# Recognizing a helical surface on a VapC toxin with a nanobody

A site built mostly from helices mixes aliphatic and aromatic side chains with charged ones. A binder must cover the nonpolar surface without stripping water from polar groups that it cannot pair. Here the site belongs to a VapC family toxin from a type II toxin-antitoxin system of Methanomicrobium sp.

Target sequence: MIIFDTNFLIDLTSRNKKVHERALKKYIELSTSGEILSTTFVSILELYKGAYRLTNTKAAIDLIYWITDLFVVIDFSDKYYDAYGQLSAQLKKIGLPVGKFDELIIAMAIINEAKIVTNDEGFQKVHRLNTYRNLELMTY

Starting nanobody: QVQLVESGGGLVQAGGSLRLSCAASGSRFRFNVYGWYRQAPGKQRELVAAIFGDGPSLYADSVKGRFTLSRDNAKNTVYLQMNSLKPEDTAVYYCNVRKKQSYWGQGTQVTVSS

Predicted structure:
């Protein structure tokens, strides 16, 4: 299973040709891997939050529909509670701010044994922690 | 279920042109990603061209400027216009459409003679 982070989804729907093509290239590369291509409900919430800050809200929501039609959206479950609590507490203890939504995405990836597609340095720093070494990251 | 039928392949001399067609049928005709792939004997299948939504088309470097991907929503068909064909373009060409799942055609042979 592969989880695409929020910034990847933004880049995939970007009006900037270079940003869009870089994301689309990575999506196409992974689409032949046989892996389930997914994102989280957390990322969908972040996209909706962003959409309502735009003057053309309808166009932004239509792009979110393109995303939810393309990816398997992983819903919330109580199986993530413990992983989230442990991760969030450890990040606070070491002073590594990742953001609440990013903490949720990482916790969901850990439980699903998923690979994460991301360019975020915060995710890289979590991966270097001894407890989370098994978390596989891919840049684009 | 989605069924894809490729057509328009054949034998053509170098420098010539072909237009491949891929007709999609089923209960849902709109897909988020449309693409063409090719596979030459003894080689891995490679991307030729793809499009996501209304965005710009992505092309393999080897075909940029020679190949054009297009779509006719009314006919539920995608096309690959192939110009200035070279012997190295010889392959089986496969249509691919995607939502959460990928759907593949059976392939159409393109042979470019020198």
């Amino acid at each position: 299973m592969i989880i695409f982070d929020t910034n990847f989804l933004i880049d995939l729907t970007s009006r900037n040709k270079k940003v869009h093509e870089r994301a689309l290239k990575k999506y196409i590369e992974l689409s032949t891997s046989g892996e389930i291509l997914s994102t989280t409900f957390v990322s969908i919430l972040e996209l909706y939050k962003g959409a309502y800050r735009l003057t053309n809200t309808k166009a932004a929501i239509d792009l979110i529909y393109w995303i939810t039609d393309l990816f398997v959206v992983i819903d919330f479950s109580d199986k993530y509670y413990d992983a989230y609590g442990q991760l969030s507490a450890q990040l606070k203890k070491i002073g590594l701010p990742v953001g609440k939504f990013d903490e949720l995405i990482i916790a969901m990836a850990i439980i699903n044994e998923a690979k994460i597609v991301t360019n975020d340095e915060g995710f890289q720093k979590v991966h270097r922690l001894n407890t989370y070494r098994n978390l596989e990251l891919m840049t684009y | 279920q989605v069924q894809l039928v490729e057509s328009g392949g054949g034998l053509v001399q170098a420098g010539g042109s072909l237009r491949l067609s891929c007709a999609a049928s089923g209960s849902r005709f709109r897909f988020n990603v449309y693409g063409w792939y090719r596979q030459a004997p003894g080689k891995q299948r490679e991307l030729v061209a793809a499009i996501f939504g209304d965005g710009p088309s992505l092309y393999a470097d080897s075909v940029k400027g020679r190949f054009t991907l297009s779509r006719d929503n009314a006919k539920n068909t995608v096309y690959l216009q192939m110009n200035s064909l070279k012997p190295e373009d010889t392959a089986v060409y496969y249509c691919n459409v995607r939502k959460k799942q990928s759907y593949w055609g059976q392939g159409t042979q393109v042979t470019v003679s020198s």

Residues are numbered sequentially along each chain, not by an antibody scheme. At the start, the binder's CDR1 loop meets target Trp66 and Leu70, CDR2 covers the area around target His20 and Leu24, and CDR3 reaches target Tyr27 and Asp69. All structures and binding effects come from computation rather than experiment. Each mutant is made from, and compared with, the best design so far.

## V33N and P56H

This mutant is expected to be a much weaker binder. Binder Val33 rests against target Leu70, and Pro56 against target Lys17 and His20. The mutant has no reliable modelled pose, so neither replacement can be singled out.

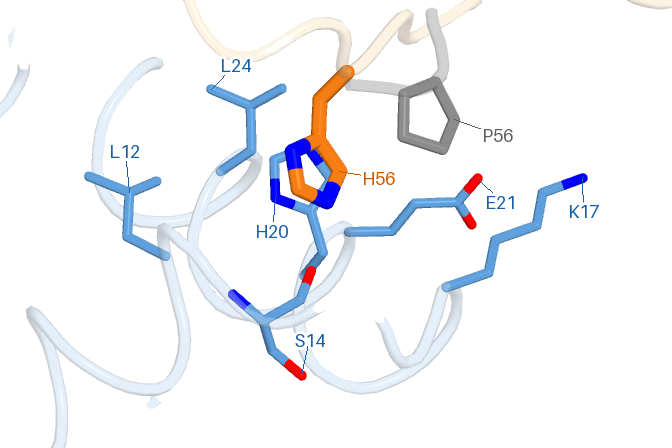
P56H overlaid on the earlier pose near target Lys17 and His20, with the old side chain gray, the new orange and target residues blue. Here and below, any dashes link polar atoms that lie close in one sampled model; the text goes by what most predictions agree on, which may be fewer bonds.

## F52I and K100E

A much weaker binder is expected here too. Binder Phe52 fills a patch including target Leu12, His20, Leu24, Trp66 and Leu70, while Lys100 hydrogen-bonds to the backbone of target Thr68. The mutant cannot be placed with confidence, leaving its contacts unknown.

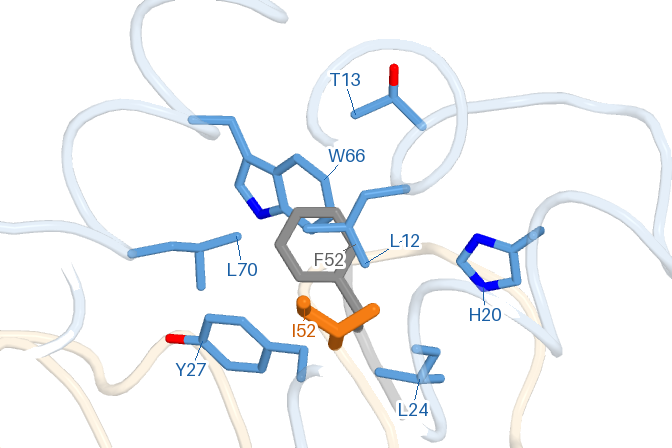
F52I among target Leu12, His20, Leu24, Trp66 and Leu70.

## N32L and F52I

Predicted binding is about unchanged, and the starting design stays. Binder Ile52 keeps only the target leucines, and position 32 grazes the target either way. Since isoleucine is tolerated here, K100E is the likelier cause of the preceding loss.

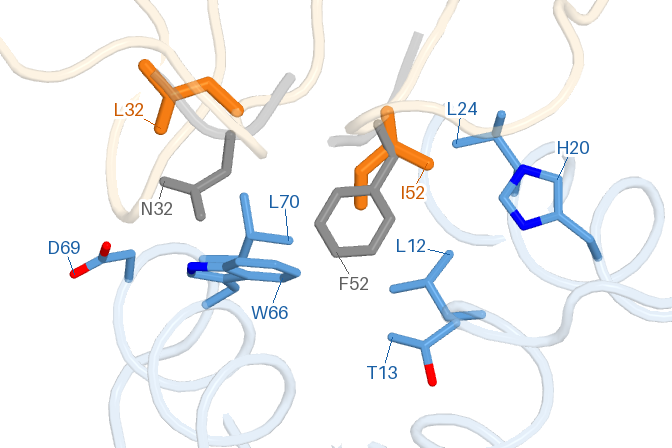
F52I and N32L near target Leu12, Leu24, Trp66 and Leu70.

## R98P

This CDR3 replacement is expected to give a weaker binder. Proline still touches target Tyr27 and Ser31, but hydrogen-bonds to the tyrosine through its backbone. Binder Arg30 leaves target Trp66, and contacts gained elsewhere apparently do not compensate.

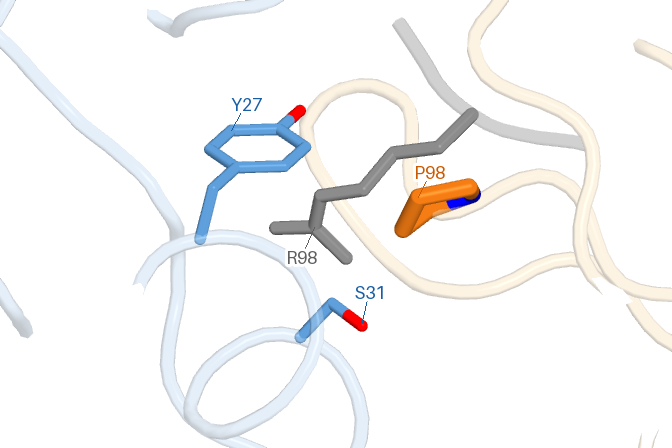
R98P beside target Tyr27 and Ser31, with the old binder overlaid on the new pose.

## G53L

The mutant is expected to be a stronger binder and becomes the best design so far. In CDR2, glycine scarcely reaches target Trp66, whereas leucine lies against both it and target Thr13. Burying more nonpolar surface plausibly outweighs the contacts that binder Arg30 and Phe52 give up.

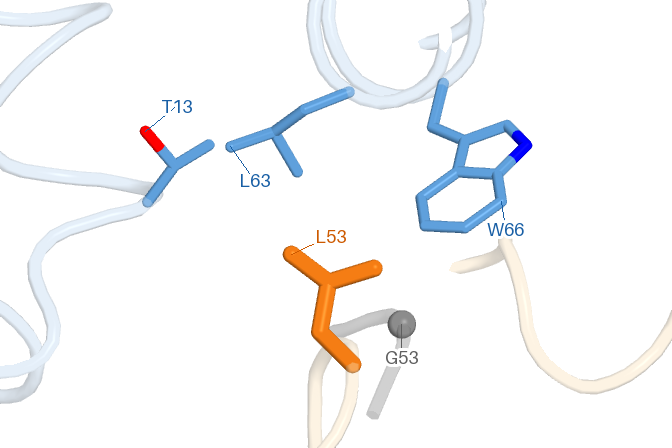
G53L near target Thr13, Leu63 and Trp66.

## R28M and G55N

Together these are expected to make a weaker binder. Binder Asn55 gains hydrogen bonds to target His20 and the Ser14 backbone, but Met28 has no lasting contact, and Val33 loses target Leu24, Tyr27 and Ile28. The new bonds may not repay the cost of dehydrating an amide.

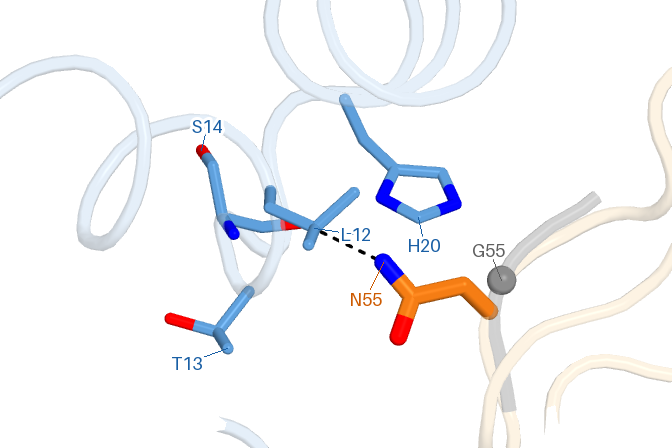
G55N beside target Ser14 and His20.

## G55L

A stronger binder is expected, and Leu55 is carried forward. Where glycine only brushes target His20, leucine covers target Thr13, Arg15 and His20. Binder Asn32 also settles against target Trp66 and Leu70, so the gain may be partly indirect.

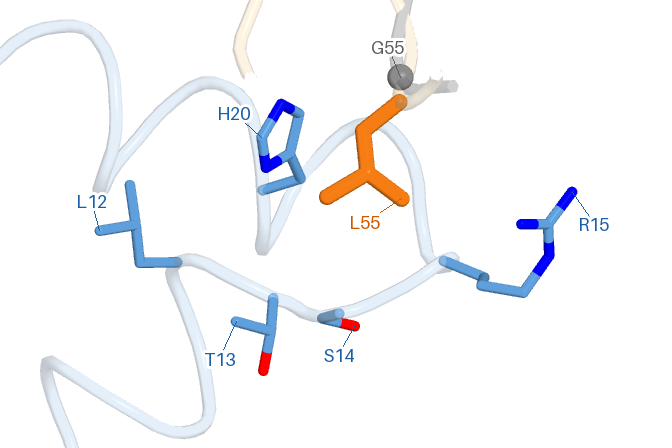
G55L near target Thr13, Arg15 and His20.

## R28S and K99R

This mutant is expected to bind about equally well and is not kept. Binder position 28 has no steady partner before or after, and Arg99 preserves the lysine's salt bridge to target Asp69.

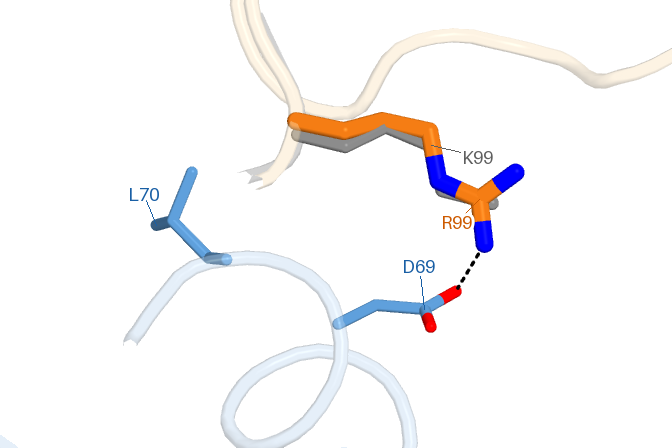
K99R beside target Asp69 and Leu70.

## R30F and L55F

Predicted binding hardly moves, and neither replacement is retained. Binder Phe55 extends to target Ser14 and Leu63, while position 30 lets go of target Trp66. The effects may cancel, or both may be small.

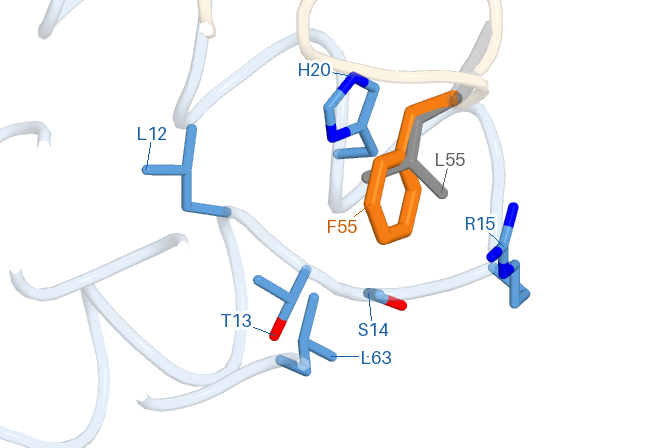
L55F among target Thr13, Ser14, Arg15, His20 and Leu63.

## R98K and K99R

An equivalent binder is expected, so the best design so far stands. Binder Lys98 still touches target Tyr27 but lacks the hydrogen bond, and position 99 loses its salt bridge to target Asp69. Neither interaction appears indispensable.

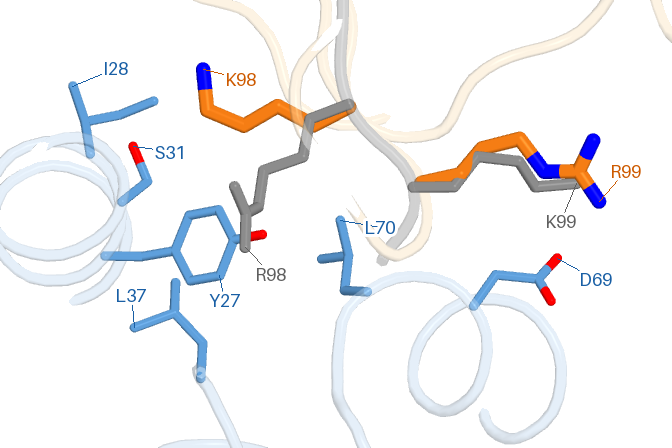
R98K and K99R near target Tyr27, Ser31 and Asp69.

## F52M and L55D

This pair is expected to yield a weaker binder. Binder Met52 trades target Thr13 and Leu70 for Trp66, Asp55 keeps only target His20, and binder Asn32 loses its hold. A carboxylate is probably a poor substitute for leucine's packing, though its effect is not isolated.

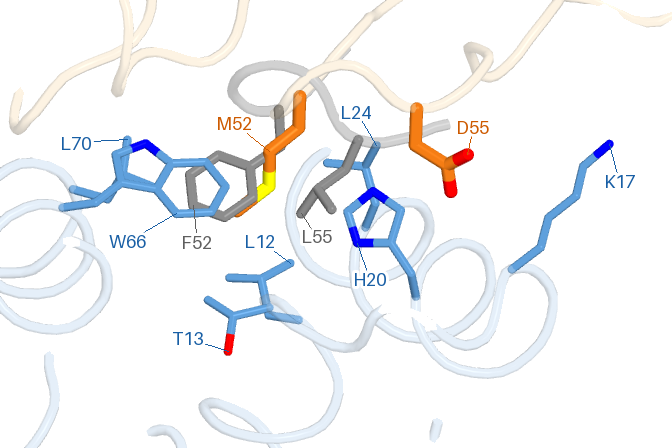
F52M and L55D near target Thr13, His20, Leu24 and Trp66.

## N32P and L53M

The mutant is expected to be a much stronger binder, and both replacements are kept. Binder Pro32 gives up a hydrogen bond but fits against target Trp66, Asp69 and Leu70, while the longer Met53 adds target Leu63. Binder Lys100 gains a backbone hydrogen bond with target Leu70, although Lys99 loses its salt bridge. Proline may stiffen CDR1 in a useful shape, but the credit cannot be divided here.

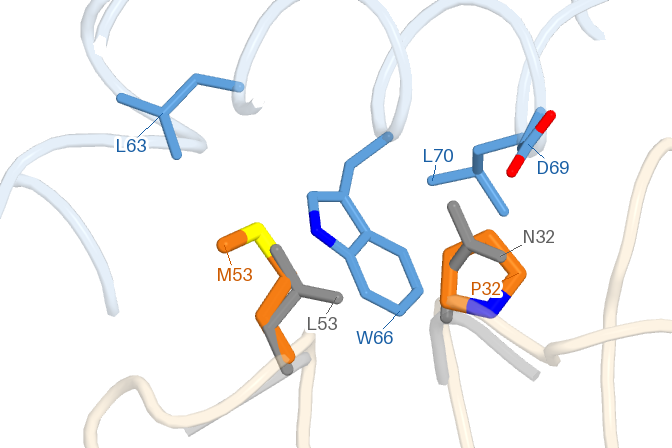
N32P and L53M near target Leu63, Trp66, Asp69 and Leu70.

## D54E

No appreciable change in binding is predicted, and binder Asp54 stays. Glutamate forfeits the salt bridge to target Arg15, suggesting that this ion pair is worth little, as is common where water competes.

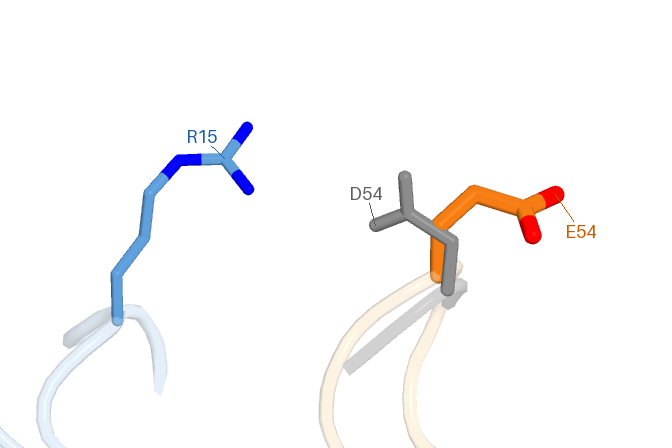
D54E and target Arg15.

## F52L and R98L

The expected result is a weaker binder. Binder Leu52 retains most of the phenylalanine's contacts, but Leu98 cannot hydrogen-bond to target Tyr27 or Ser31 as arginine does. Binder Lys100 also loses bonds to the target backbone, which points tentatively to CDR3.

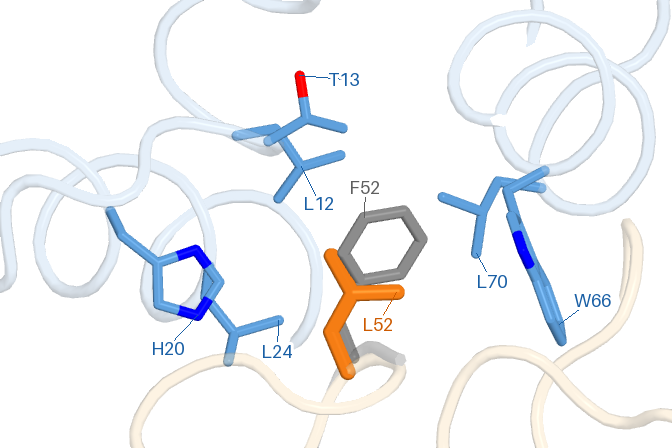
F52L among target Leu12, His20, Leu24 and Leu70.

## P32K and K99Y

This mutant is expected to be a far weaker binder. Binder Tyr99 maintains contact with target Asp69, but Lys32 abandons the proline's packing and merely skims target Leu70. Position 32 is therefore the likelier source of the loss.

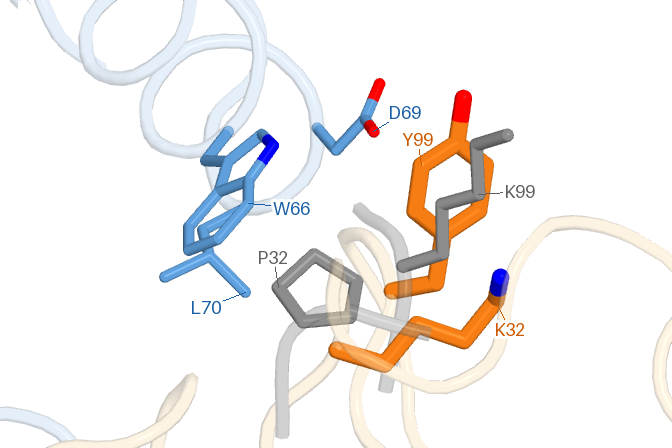
P32K and K99Y near target Trp66, Asp69 and Leu70.

## L55Q and K100Y

Much weaker binding is predicted. Binder Gln55 hydrogen-bonds to the backbone of target Thr13 but packs only against target His20. Binder Tyr100 stays on target Phe71 and Val72, yet loses the bonds to target Thr68 and Leu70. Either change could be responsible.

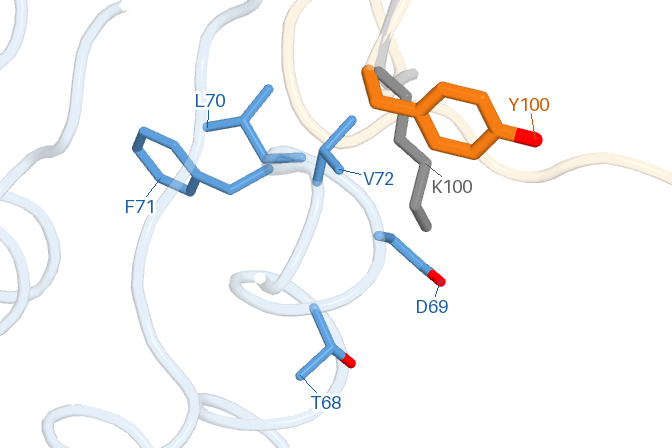
K100Y along target Thr68 to Val72.

## L58I and R98E

This mutant is expected to be a stronger binder, and both replacements carry forward. Binder Ile58 adds target Glu21 to its contacts with Leu24 and Lys25. Binder Glu98 touches less than arginine does but keeps the hydrogen bond to target Tyr27, and Lys100 exchanges packing for a bond to the target Phe71 backbone. These mixed changes do not reveal which replacement helps.

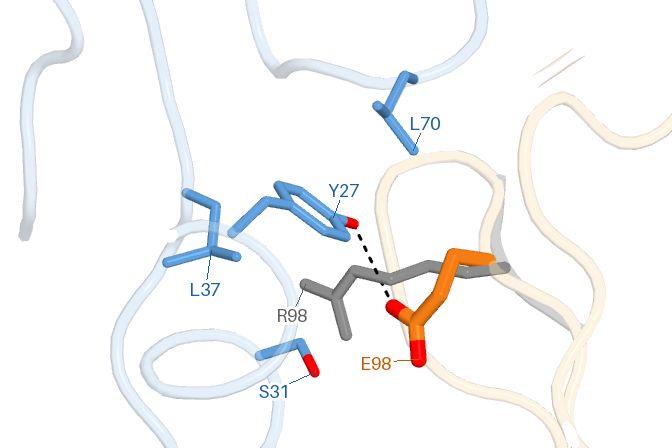
R98E near target Tyr27, Ser31, Leu37 and Leu70.

## P32I

A much weaker binder is expected. Binder Ile32 keeps no steady contact with target Trp66, Asp69 or Leu70, and Glu98 loses its bond to target Tyr27. Since isoleucine is also nonpolar, proline's ring shape or backbone restraint is probably what matters.

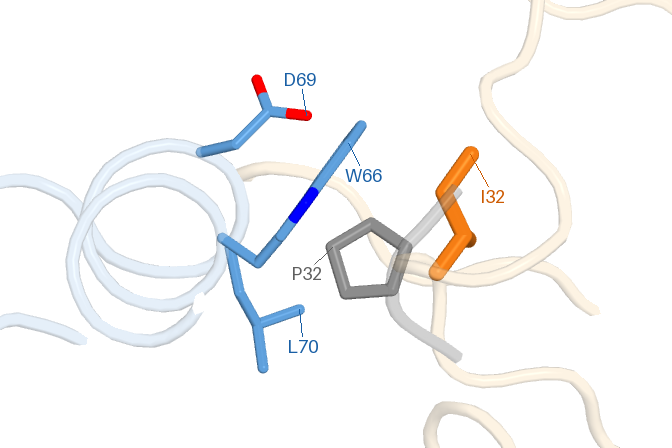
P32I near target Trp66, Asp69 and Leu70.

## The design with N32P, G53M, G55L, L58I and R98E

The best design overall is the one reached with L58I and R98E. It is expected to be a much stronger binder than the starting nanobody, and its interface is modelled with confidence.

Final sequence: QVQLVESGGGLVQAGGSLRLSCAASGSRFRFPVYGWYRQAPGKQRELVAAIFMDLPSIYADSVKGRFTLSRDNAKNTVYLQMNSLKPEDTAVYYCNVEKKQSYWGQGTQVTVSS

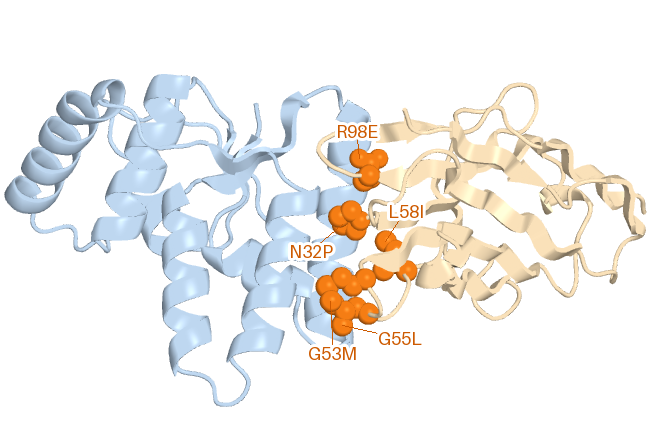
The final complex, with the target pale blue, the binder pale orange and side chains that differ from the start as orange spheres.

## What this target wants from a binder

The predictions favor broad nonpolar coverage by the binder's CDR2: leucine or methionine at 53 against target Trp66, and leucine at 55 over target Thr13, Arg15 and His20. Binder Phe52 covers the target leucines, though isoleucine is tolerated in one pairing, and Ile58 lies along target Leu24 and Lys25. In CDR1, they strongly favor proline at 32, against target Trp66, Asp69 and Leu70.

In CDR3, they favor a long polar side chain of either charge at 98, facing target Tyr27, and Lys100 bonded to the target backbone from Thr68 to Phe71. Salt bridges from binder positions 54 and 99 seem dispensable.

The clearest things to avoid are isoleucine in place of Pro32 and proline at 98. Polar side chains at 55 and replacements of Lys100 also accompany weaker predicted binding, although each is seen only alongside another change.